Reading a minibinder interface, swap by swap

A phenylalanine stands out on one helix of the target, a DUF5615 domain-containing protein from Imperialibacter. A histidine and a lysine lie along the same helix, and an aspartate sits on a nearby loop. A 67-residue minibinder lays two helices across this site. Nothing was measured in a lab: every structure and outcome here is a computed prediction.

Target sequence: MLLADENLSLSIILELRQADFSVFSIFDESRGVSDEEVIRLATQKSASIVTEDKDFGELVFAHQIKDCSVILLRYNSEEEKEQVTKRLLHFLFGNYPFRQTIFATISSKKTRITII

Starting binder: NEEVKKLLDQILSAMIKMMTKVIRRVARRLGGEAREKAVRRLQRAFASILDDYEELSEEILEEAAQQ

Predicted complex (target, then binder):
């Protein structure tokens, strides 16, 4: 299961679901929760988080969170968003479900993966 | 060469759209463990194709830059 944080673009959620990924949407189900509560919920659901919020990166490393995988998407335009979405699907097709807890950053130019 | 890069990107977009459509059609016809296994195997096969396409795209762009 993937968990989309409150601000993840709807178009990305729809692309994931079309590729047969199960996506729990915070926007639809649990609006207004803190990033820490999102992590707790993802751990409870055995879900990997997909987010556009760079503050998740700080939470994972500063608090040494190792209980759930996080995928951080980084883009600044609609053109970059299209590239990031394609990279996300490619990454998930090859690596999901994850065998280890990972932190990944996906931009229009590269995908970076850290085992945590 | 921006024209070649745009074409390669359009092809990539078309490939991913077709891959997701195939996955959905297969997933609708199966259930339980058979569905999960078939979808995962298709996803892995598609990832391999996308890896090869990325490598080929880089080669084409390098050749275009060396004209």
């Amino acid at each position: 299961m993937l968990l989309a944080d409150e601000n993840l673009s709807l178009s990305i959620i729809l692309e994931l679901r079309q590729a047969d990924f199960s996506v729990f949407s915070i926007f639809d189900e649990s609006r207004g929760v803190s990033d820490e509560e999102v992590i707790r919920l993802a751990t409870q659901k055995s879900a990997s988080i997909v987010t556009e919020d760079k503050d998740f990166g700080e939470l994972v490393f500063a608090h040494q969170i190792k209980d759930c995988s996080v995928i951080l998407l980084r883009y600044n335009s609609e053109e970059e968003k299209e590239q990031v979405t394609k990279r996300l699907l490619h990454f998930l097709f090859g690596n999901y479900p994850f065998r280890q807890t990972i932190f990944a950053t996906i931009s229009s130019k590269k995908t970076r993966i850290t085992i945590i | 060469n921006e024209e070649v890069k745009k074409l390669l990107d359009q092809i990539l977009s078309a490939m991913i759209k077709m891959m997701t459509k195939v996955i959905r059609r297969v997933a609708r016809r199966l259930g339980g463990e058979a569905r999960e296994k078939a979808v995962r195997r298709l996803q892995r096969a598609f990832a391999s194709i996308l890896d090869d396409y990325e490598e080929l795209s880089e080669e084409i762009l390098e050749e275009a830059a060396q004209q």

The binder's first helix runs from target Q83 and K86 toward Q18 and A19. Its second passes target D20, the phenylalanine F93, and H90. Each step makes one or more swaps in the incumbent, the best design so far.

Step 1. Does the binder gain or lose predicted affinity with A to E at position 47?

Result: It loses a great deal. In the incumbent, A47 on the second helix rests against target F93. The variant cannot be placed reliably, so its contacts are unknown, but a longer, charged side chain is probably a poor fit so close to an aromatic ring.

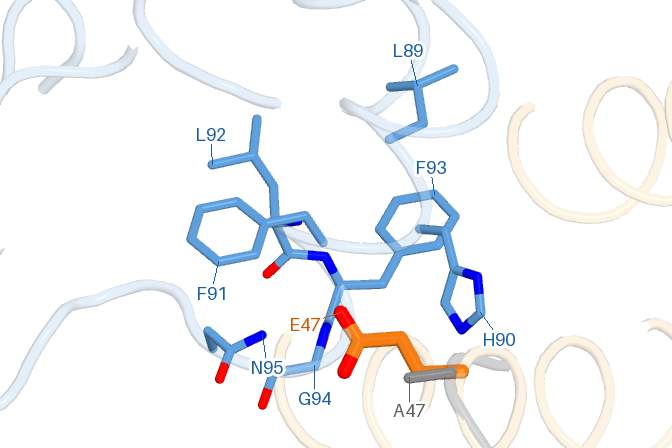
A to E at position 47, overlaid on the incumbent's pose, with the old side chain gray, the new one orange and target residues including H90, F93 and G94 blue. Each close-up shows one of several predicted models, with close polar atoms joined by dashes; some don't hold up in repeat predictions, and the text doesn't count them.

Step 2. What does R to M at position 24 do to predicted affinity?

Result: Lowers it sharply. Methionine on the first helix leans on target Q18 just as arginine did. Elsewhere, binder R44 loses its hydrogen bond to the target's Y96 backbone, while binder R40 gains bonds to the backbone of target F93 and Y96, and binder A27 meets target D20. The lost positive charge may matter, but these contacts do not explain so large a drop.

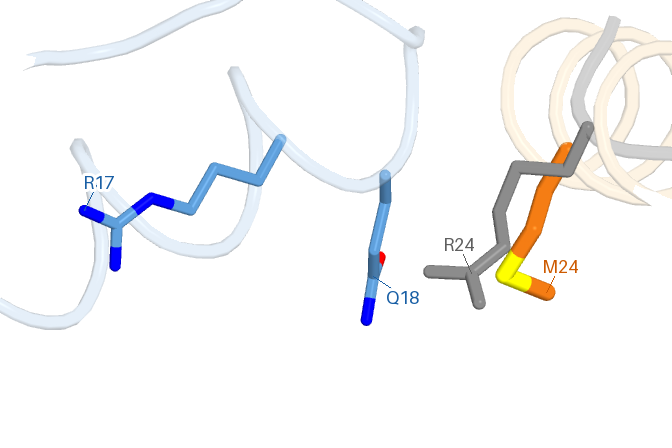
R to M at position 24, beside target R17 and Q18.

Step 3. Evaluate I to M at position 23, R to S at 24, Q to M at 43 and F to M at 46: better binder, worse binder, or equivalent?

Result: A far worse predicted binder, with no dependable pose. Binder I23, Q43 and, marginally, F46 surround target F93, while binder R24 meets target Q18. Methionine cannot reproduce the hydrogen bond from Q43 to the target's A19 backbone, though any of the swaps could be responsible.

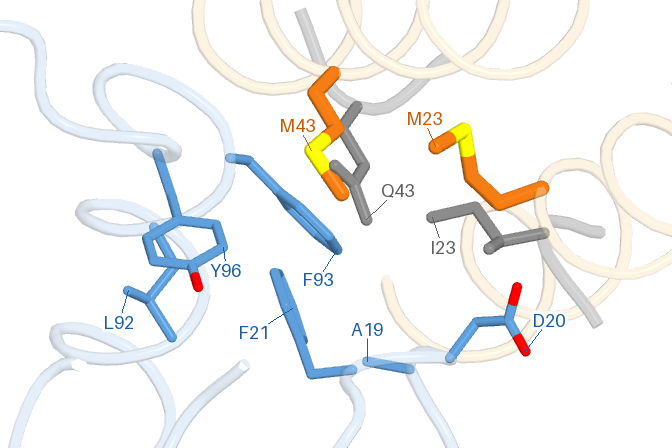
Q to M at position 43 and I to M at 23, near target A19, F21 and F93.

Step 4. Is predicted affinity gained or lost with A to L at position 47?

Result: Lost, by a wide margin, and the binder's placement becomes uncertain. Leucine would ordinarily suit a ring like target F93. Since both it and glutamate fare badly in place of alanine, the likely problem is size: the helix seems to lie too close to the target for either.

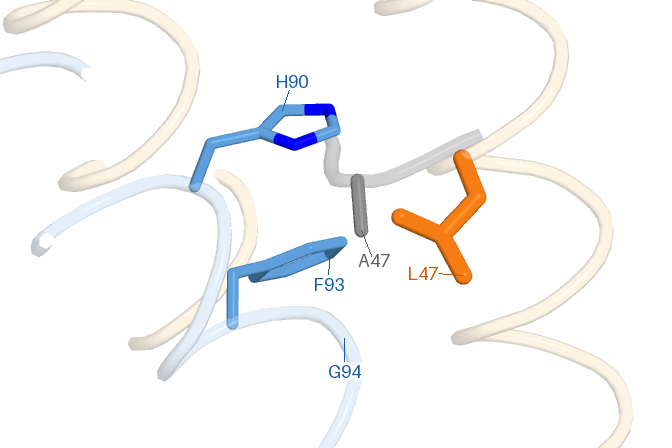
A to L at position 47, with target H90, F93 and G94.

Step 5. What does R to F at position 44 do to modelled affinity?

Result: Lowers it greatly, leaving no reliable pose. From the second helix, R44 donates hydrogen bonds to the backbone of target F93 and Y96, where a helix gives way to a loop. Exposed carbonyl oxygens at a helix end suit arginine, and a phenyl ring presumably leaves them without that partner.

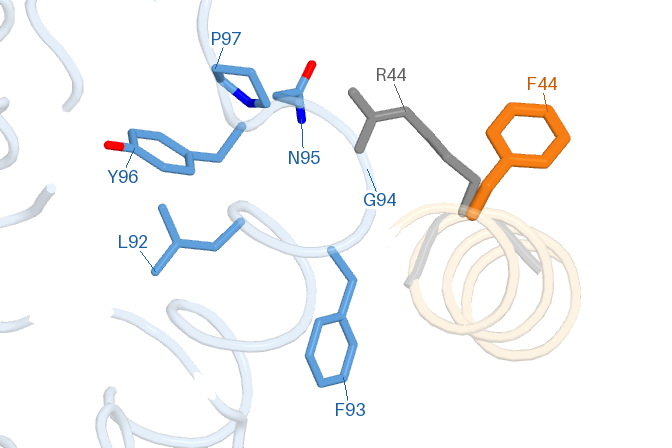
R to F at position 44, facing the target stretch from L92 to P97.

Step 6. Evaluate S to W at position 13, M to R at 19, T to I at 20 and I to L at 23: better, worse, or equivalent?

Result: Much worse in the prediction, and the variant's position is unresolved. On the incumbent's first helix, S13 hydrogen-bonds to target K86, T20 meets target Q18 and A19, and I23 touches target A19 and F93. Binder M19 has no consistent partner on the target. Tryptophan's bulk or altered packing around A19 could hurt, but the effects cannot be separated.

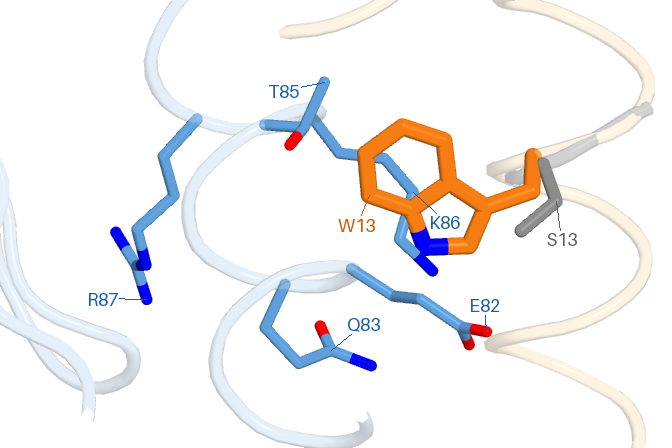
S to W at position 13, overlaid on the incumbent's pose near target E82, Q83 and K86.

Step 7. Does a variant with T to V at position 20, A to R at 27, R to I at 40 and A to T at 47 gain or lose predicted affinity?

Result: It loses heavily, and no trustworthy complex emerges. Binder T20 lies against target Q18 and A19, while binder A27 and R40 only graze target D20 and P97, respectively. Branched threonine at 47 may crowd target F93, in keeping with the earlier swaps there, although this step does not isolate it.

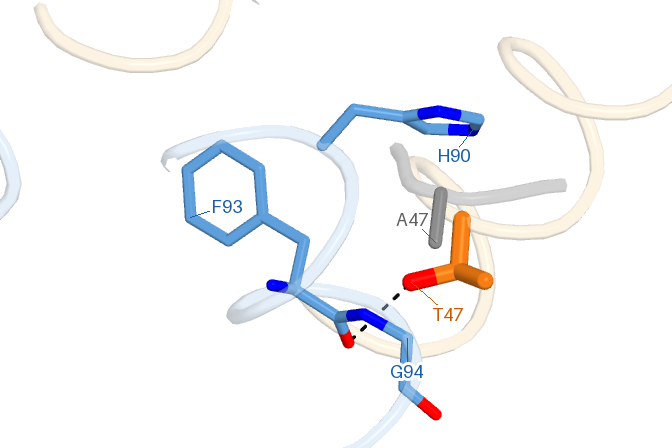
A to T at position 47, with target H90, F93 and G94.

Step 8. What do T to A at position 20, R to L at 24, V to N at 39 and Q to L at 43 do to predicted affinity?

Result: They lower it steeply, and the pose is in doubt. The original residues all face the target segment from Q18 to F21, with binder V39 against target D20. Alanine offers less surface than threonine, and leucine lacks glutamine's hydrogen-bonding amide, so the hold on this segment may weaken in several places.

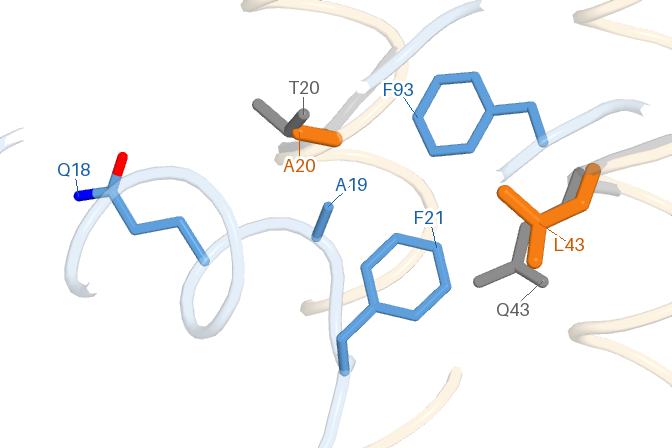
Q to L at position 43 and T to A at 20, overlaid on the incumbent's pose by target Q18, A19, F21 and F93.

Step 9. Evaluate L to Y at position 12: better binder, worse binder, or equivalent?

Result: A better predicted binder, and the new incumbent. Leucine on the first helix touched target K86. Tyrosine instead lies against target H90 and hydrogen-bonds to it, which suggests that a ring tipped with a hydroxyl suits this polar, aromatic neighbor. Binder E54 also gains a salt bridge to target R87, binder I16 reaches target L89, and binder S13 trades its hydrogen bond with K86 for simple packing.

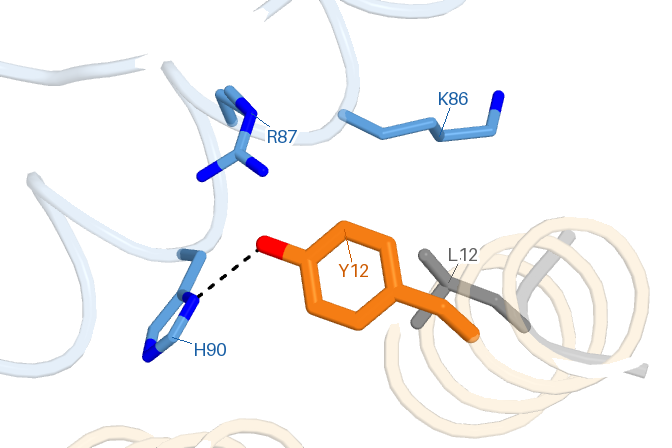
L to Y at position 12, among target K86, R87 and H90.

Step 10. Is predicted affinity gained or lost with I to V at position 16?

Result: Neither; it is about the same, so the incumbent stays. Valine keeps this first-helix position in contact with target K86 and L89, though binder S13 no longer touches K86. Both side chains are branched and nonpolar, and isoleucine's extra carbon appears dispensable.

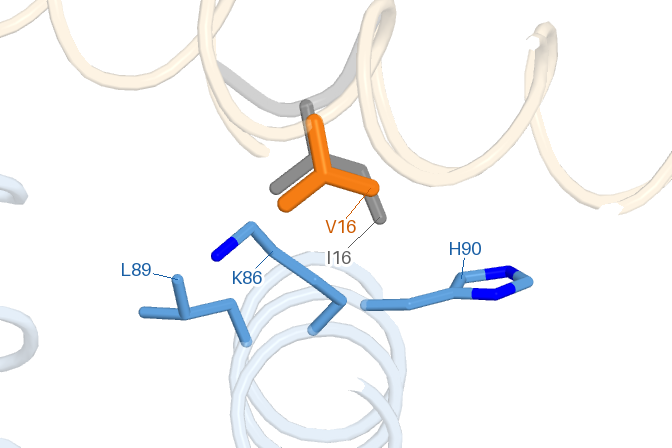
I to V at position 16, with target K86, L89 and H90.

Step 11. What do S to V at position 13, I to V at 16, Q to R at 43 and D to A at 52 do to predicted affinity?

Result: They raise it, and all four pass into the new incumbent. Binder V13 touches target E82 as well as K86, V16 keeps isoleucine's partners, and position 52 still makes no lasting target contact. Binder R43 lies against target F21 and F93 as glutamine did, but hydrogen-bonds to the backbone of D20 in addition to A19. Arginine's long stem and donor-rich tip plausibly suit that mix of rings and carbonyls. Binder Y12 also settles against target K86 and R87, and binder K17 forms a salt bridge with E82. No single swap can claim the gain.

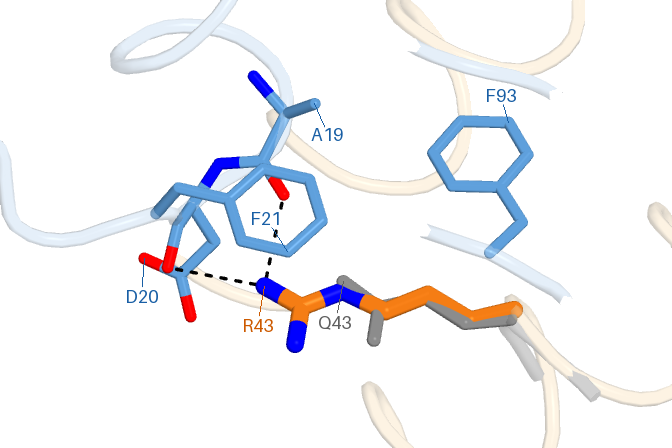
Q to R at position 43, with target A19, D20, F21 and F93.

Step 12. Evaluate Y to V at position 12, R to I at 24, R to V at 43 and R to V at 44: better, worse, or equivalent?

Result: Far worse as modelled, with no settled placement. Valines cannot supply the hydrogen bonds from binder Y12 to target H90, from R43 to the target's A19 and D20 backbone, or from R44 to its current partner, the target's G94 backbone. Those losses probably contribute, as may replacing the arginine beside target Q18.

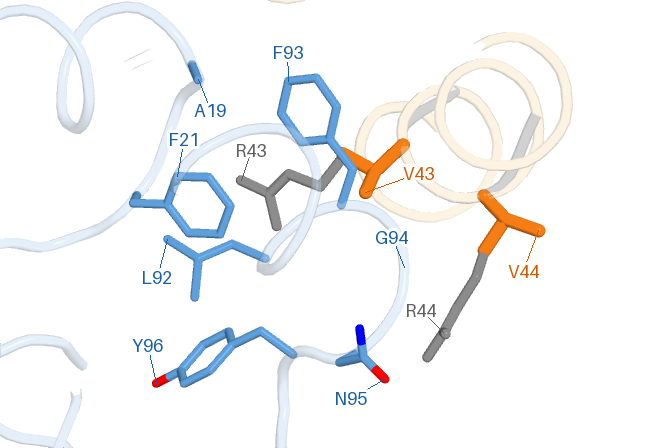
R to V at positions 43 and 44, overlaid on the incumbent's pose near target A19, F21, F93 and G94.

Step 13. Does the binder gain or lose predicted affinity with R to E at position 43?

Result: It loses a great deal and cannot be positioned with confidence. Glutamate cannot donate arginine's hydrogen bonds to the backbone of target A19 and D20, and its charge may repel the D20 side chain. Similarly sized glutamine served here earlier, which points to chemistry more than shape.

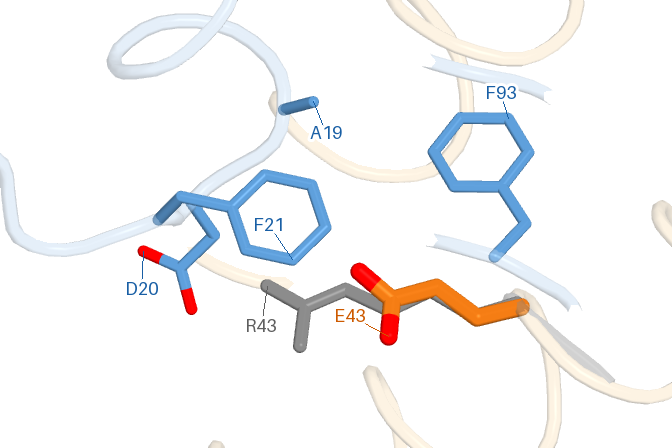
R to E at position 43, overlaid on the incumbent's pose by target A19, D20, F21 and F93.

Step 14. What do R to N at position 44, A to S at 47, L to M at 50 and E to D at 54 do to computed affinity?

Result: They lower it severely, leaving the new contacts unknown. In the incumbent, these second-helix residues meet target G94, F93, H90 and R87, in that order. Asparagine may be too short for the backbone hydrogen bond, and aspartate for the salt bridge, but neither is tested alone.

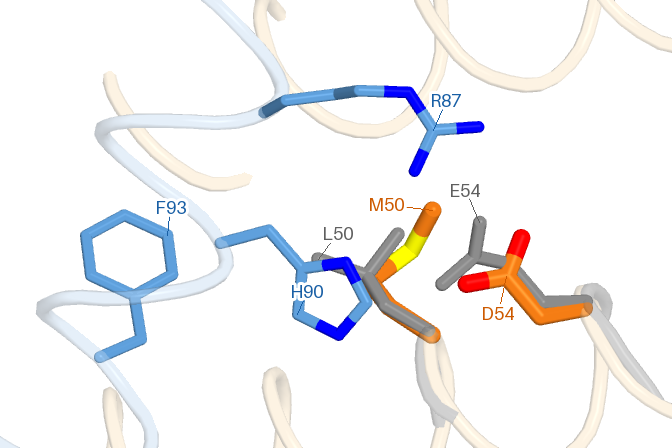
E to D at position 54 and L to M at 50, overlaid on the incumbent's pose near target R87, H90 and F93.

Step 15. Evaluate R to K at position 24, A to P at 27, F to W at 46 and L to V at 50: better, worse, or equivalent?

Result: A much worse predicted binder, without a credible pose. The original residues touch target Q18, D20, F93 and H90, respectively. Proline tends to disrupt a helix, tryptophan may crowd F93, and valine may fall short of H90. Any of these could contribute.

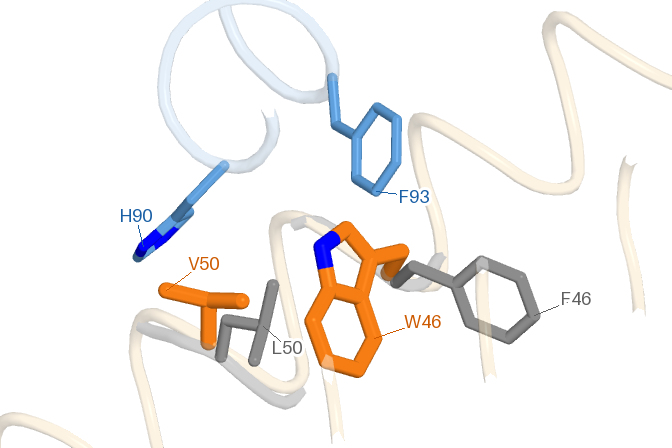
L to V at position 50 and F to W at 46, overlaid on the incumbent's pose beside target H90 and F93.

Step 16. Is predicted affinity gained or lost with R to K at position 35?

Result: Neither; it holds roughly steady, and the incumbent keeps arginine. Lysine preserves the salt bridge from the second helix to target D20, so either positive side chain seems adequate. Binder E36 comes close to the like-charged D20, with no evident net cost.

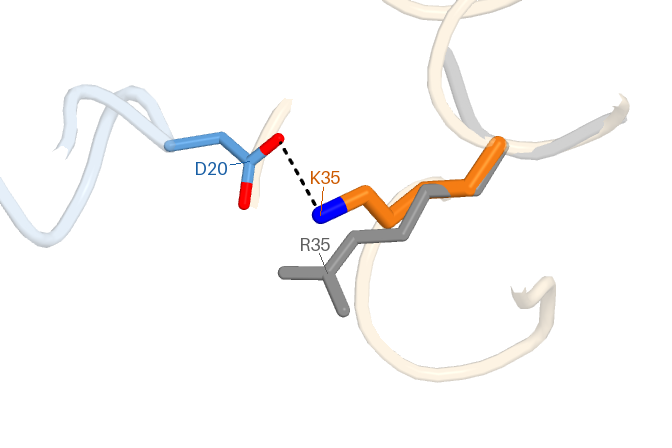
R to K at position 35, opposite target D20.

Step 17. What do Y to L at position 12, V to Y at 13, V to Q at 16 and E to L at 54 do to predicted affinity?

Result: They lower it drastically, and the arrangement of the complex is unclear. The leucines can make neither the hydrogen bond to target H90 nor the salt bridge to target R87. Added bulk beside target E82 and K86, and a polar amide beside target L89, may also be to blame.

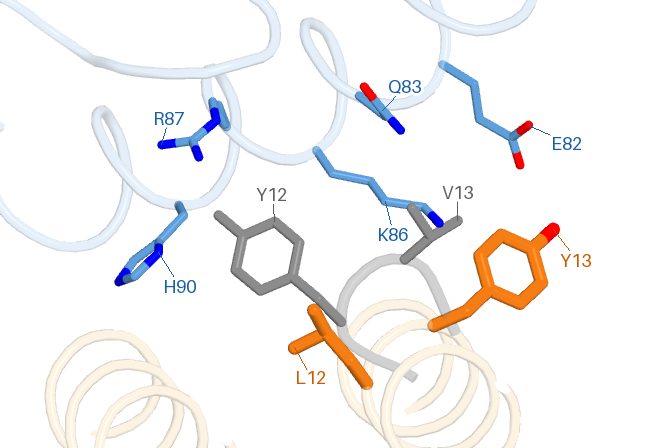
Y to L at position 12 and V to Y at 13, with target E82, K86, R87 and H90.

Step 18. Evaluate V to M at position 16: better binder, worse binder, or equivalent?

Result: A far worse predicted binder. Methionine keeps contact with target K86 and L89 and extends to H90 and F93. However, binder Y12 parts from target R87, and binder V13 and K17 lose their packing and salt bridge with target E82. The longer side chain may nudge the first helix out of place, costing its neighbors more than it adds.

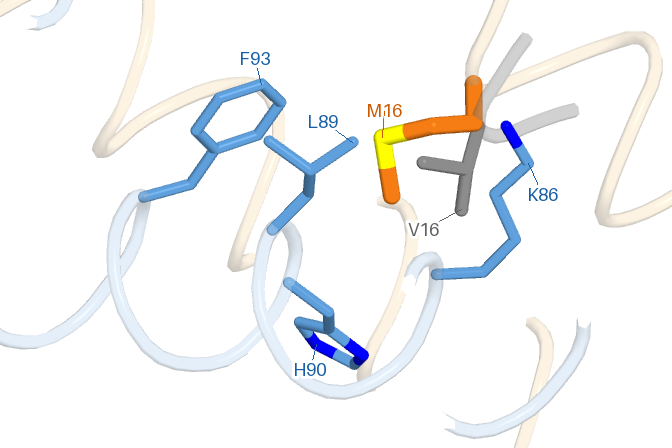
V to M at position 16, among target K86, L89, H90 and F93.

The best design overall is the incumbent from step 11. It carries L to Y at position 12, S to V at 13, I to V at 16, Q to R at 43 and D to A at 52. It is predicted to bind better than the start, with a confidently modelled interface.

Final binder: NEEVKKLLDQIYVAMVKMMTKVIRRVARRLGGEAREKAVRRLRRAFASILDAYEELSEEILEEAAQQ

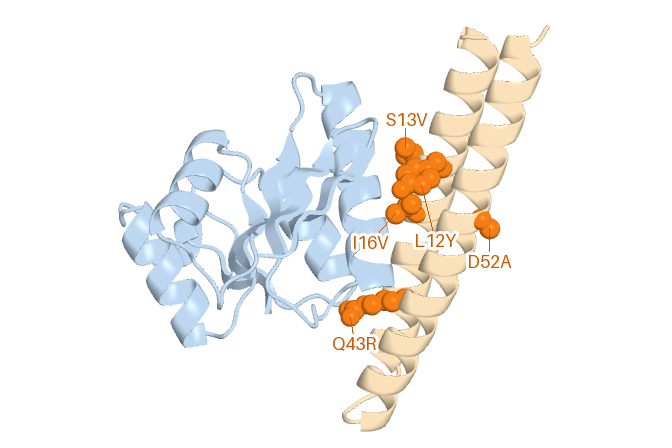
The whole final complex, with the target pale blue, the binder pale orange and the side chains that differ from the start as orange spheres.

What does this target want from a binder? Around target F93, the predictions favor nonpolar packing from binder I23 and F46, with a small alanine at 47. They favor long hydrogen-bond donors at 43 and 44, both arginine in the best design, to meet the target backbone at A19, D20 and G94. Arginine is also preferred at 24, for reasons the contacts leave unclear, while either arginine or lysine at 35 can pair with target D20.

Around target H90, the predictions favor tyrosine at binder position 12, alongside L50 and D51, and a compact valine or isoleucine at 16. Binder K17 and E54 add salt bridges to target E82 and R87. The swaps to avoid, each predicted to be very costly alone, are glutamate or leucine at 47, glutamate at 43, phenylalanine at 44, and methionine at 16 or 24.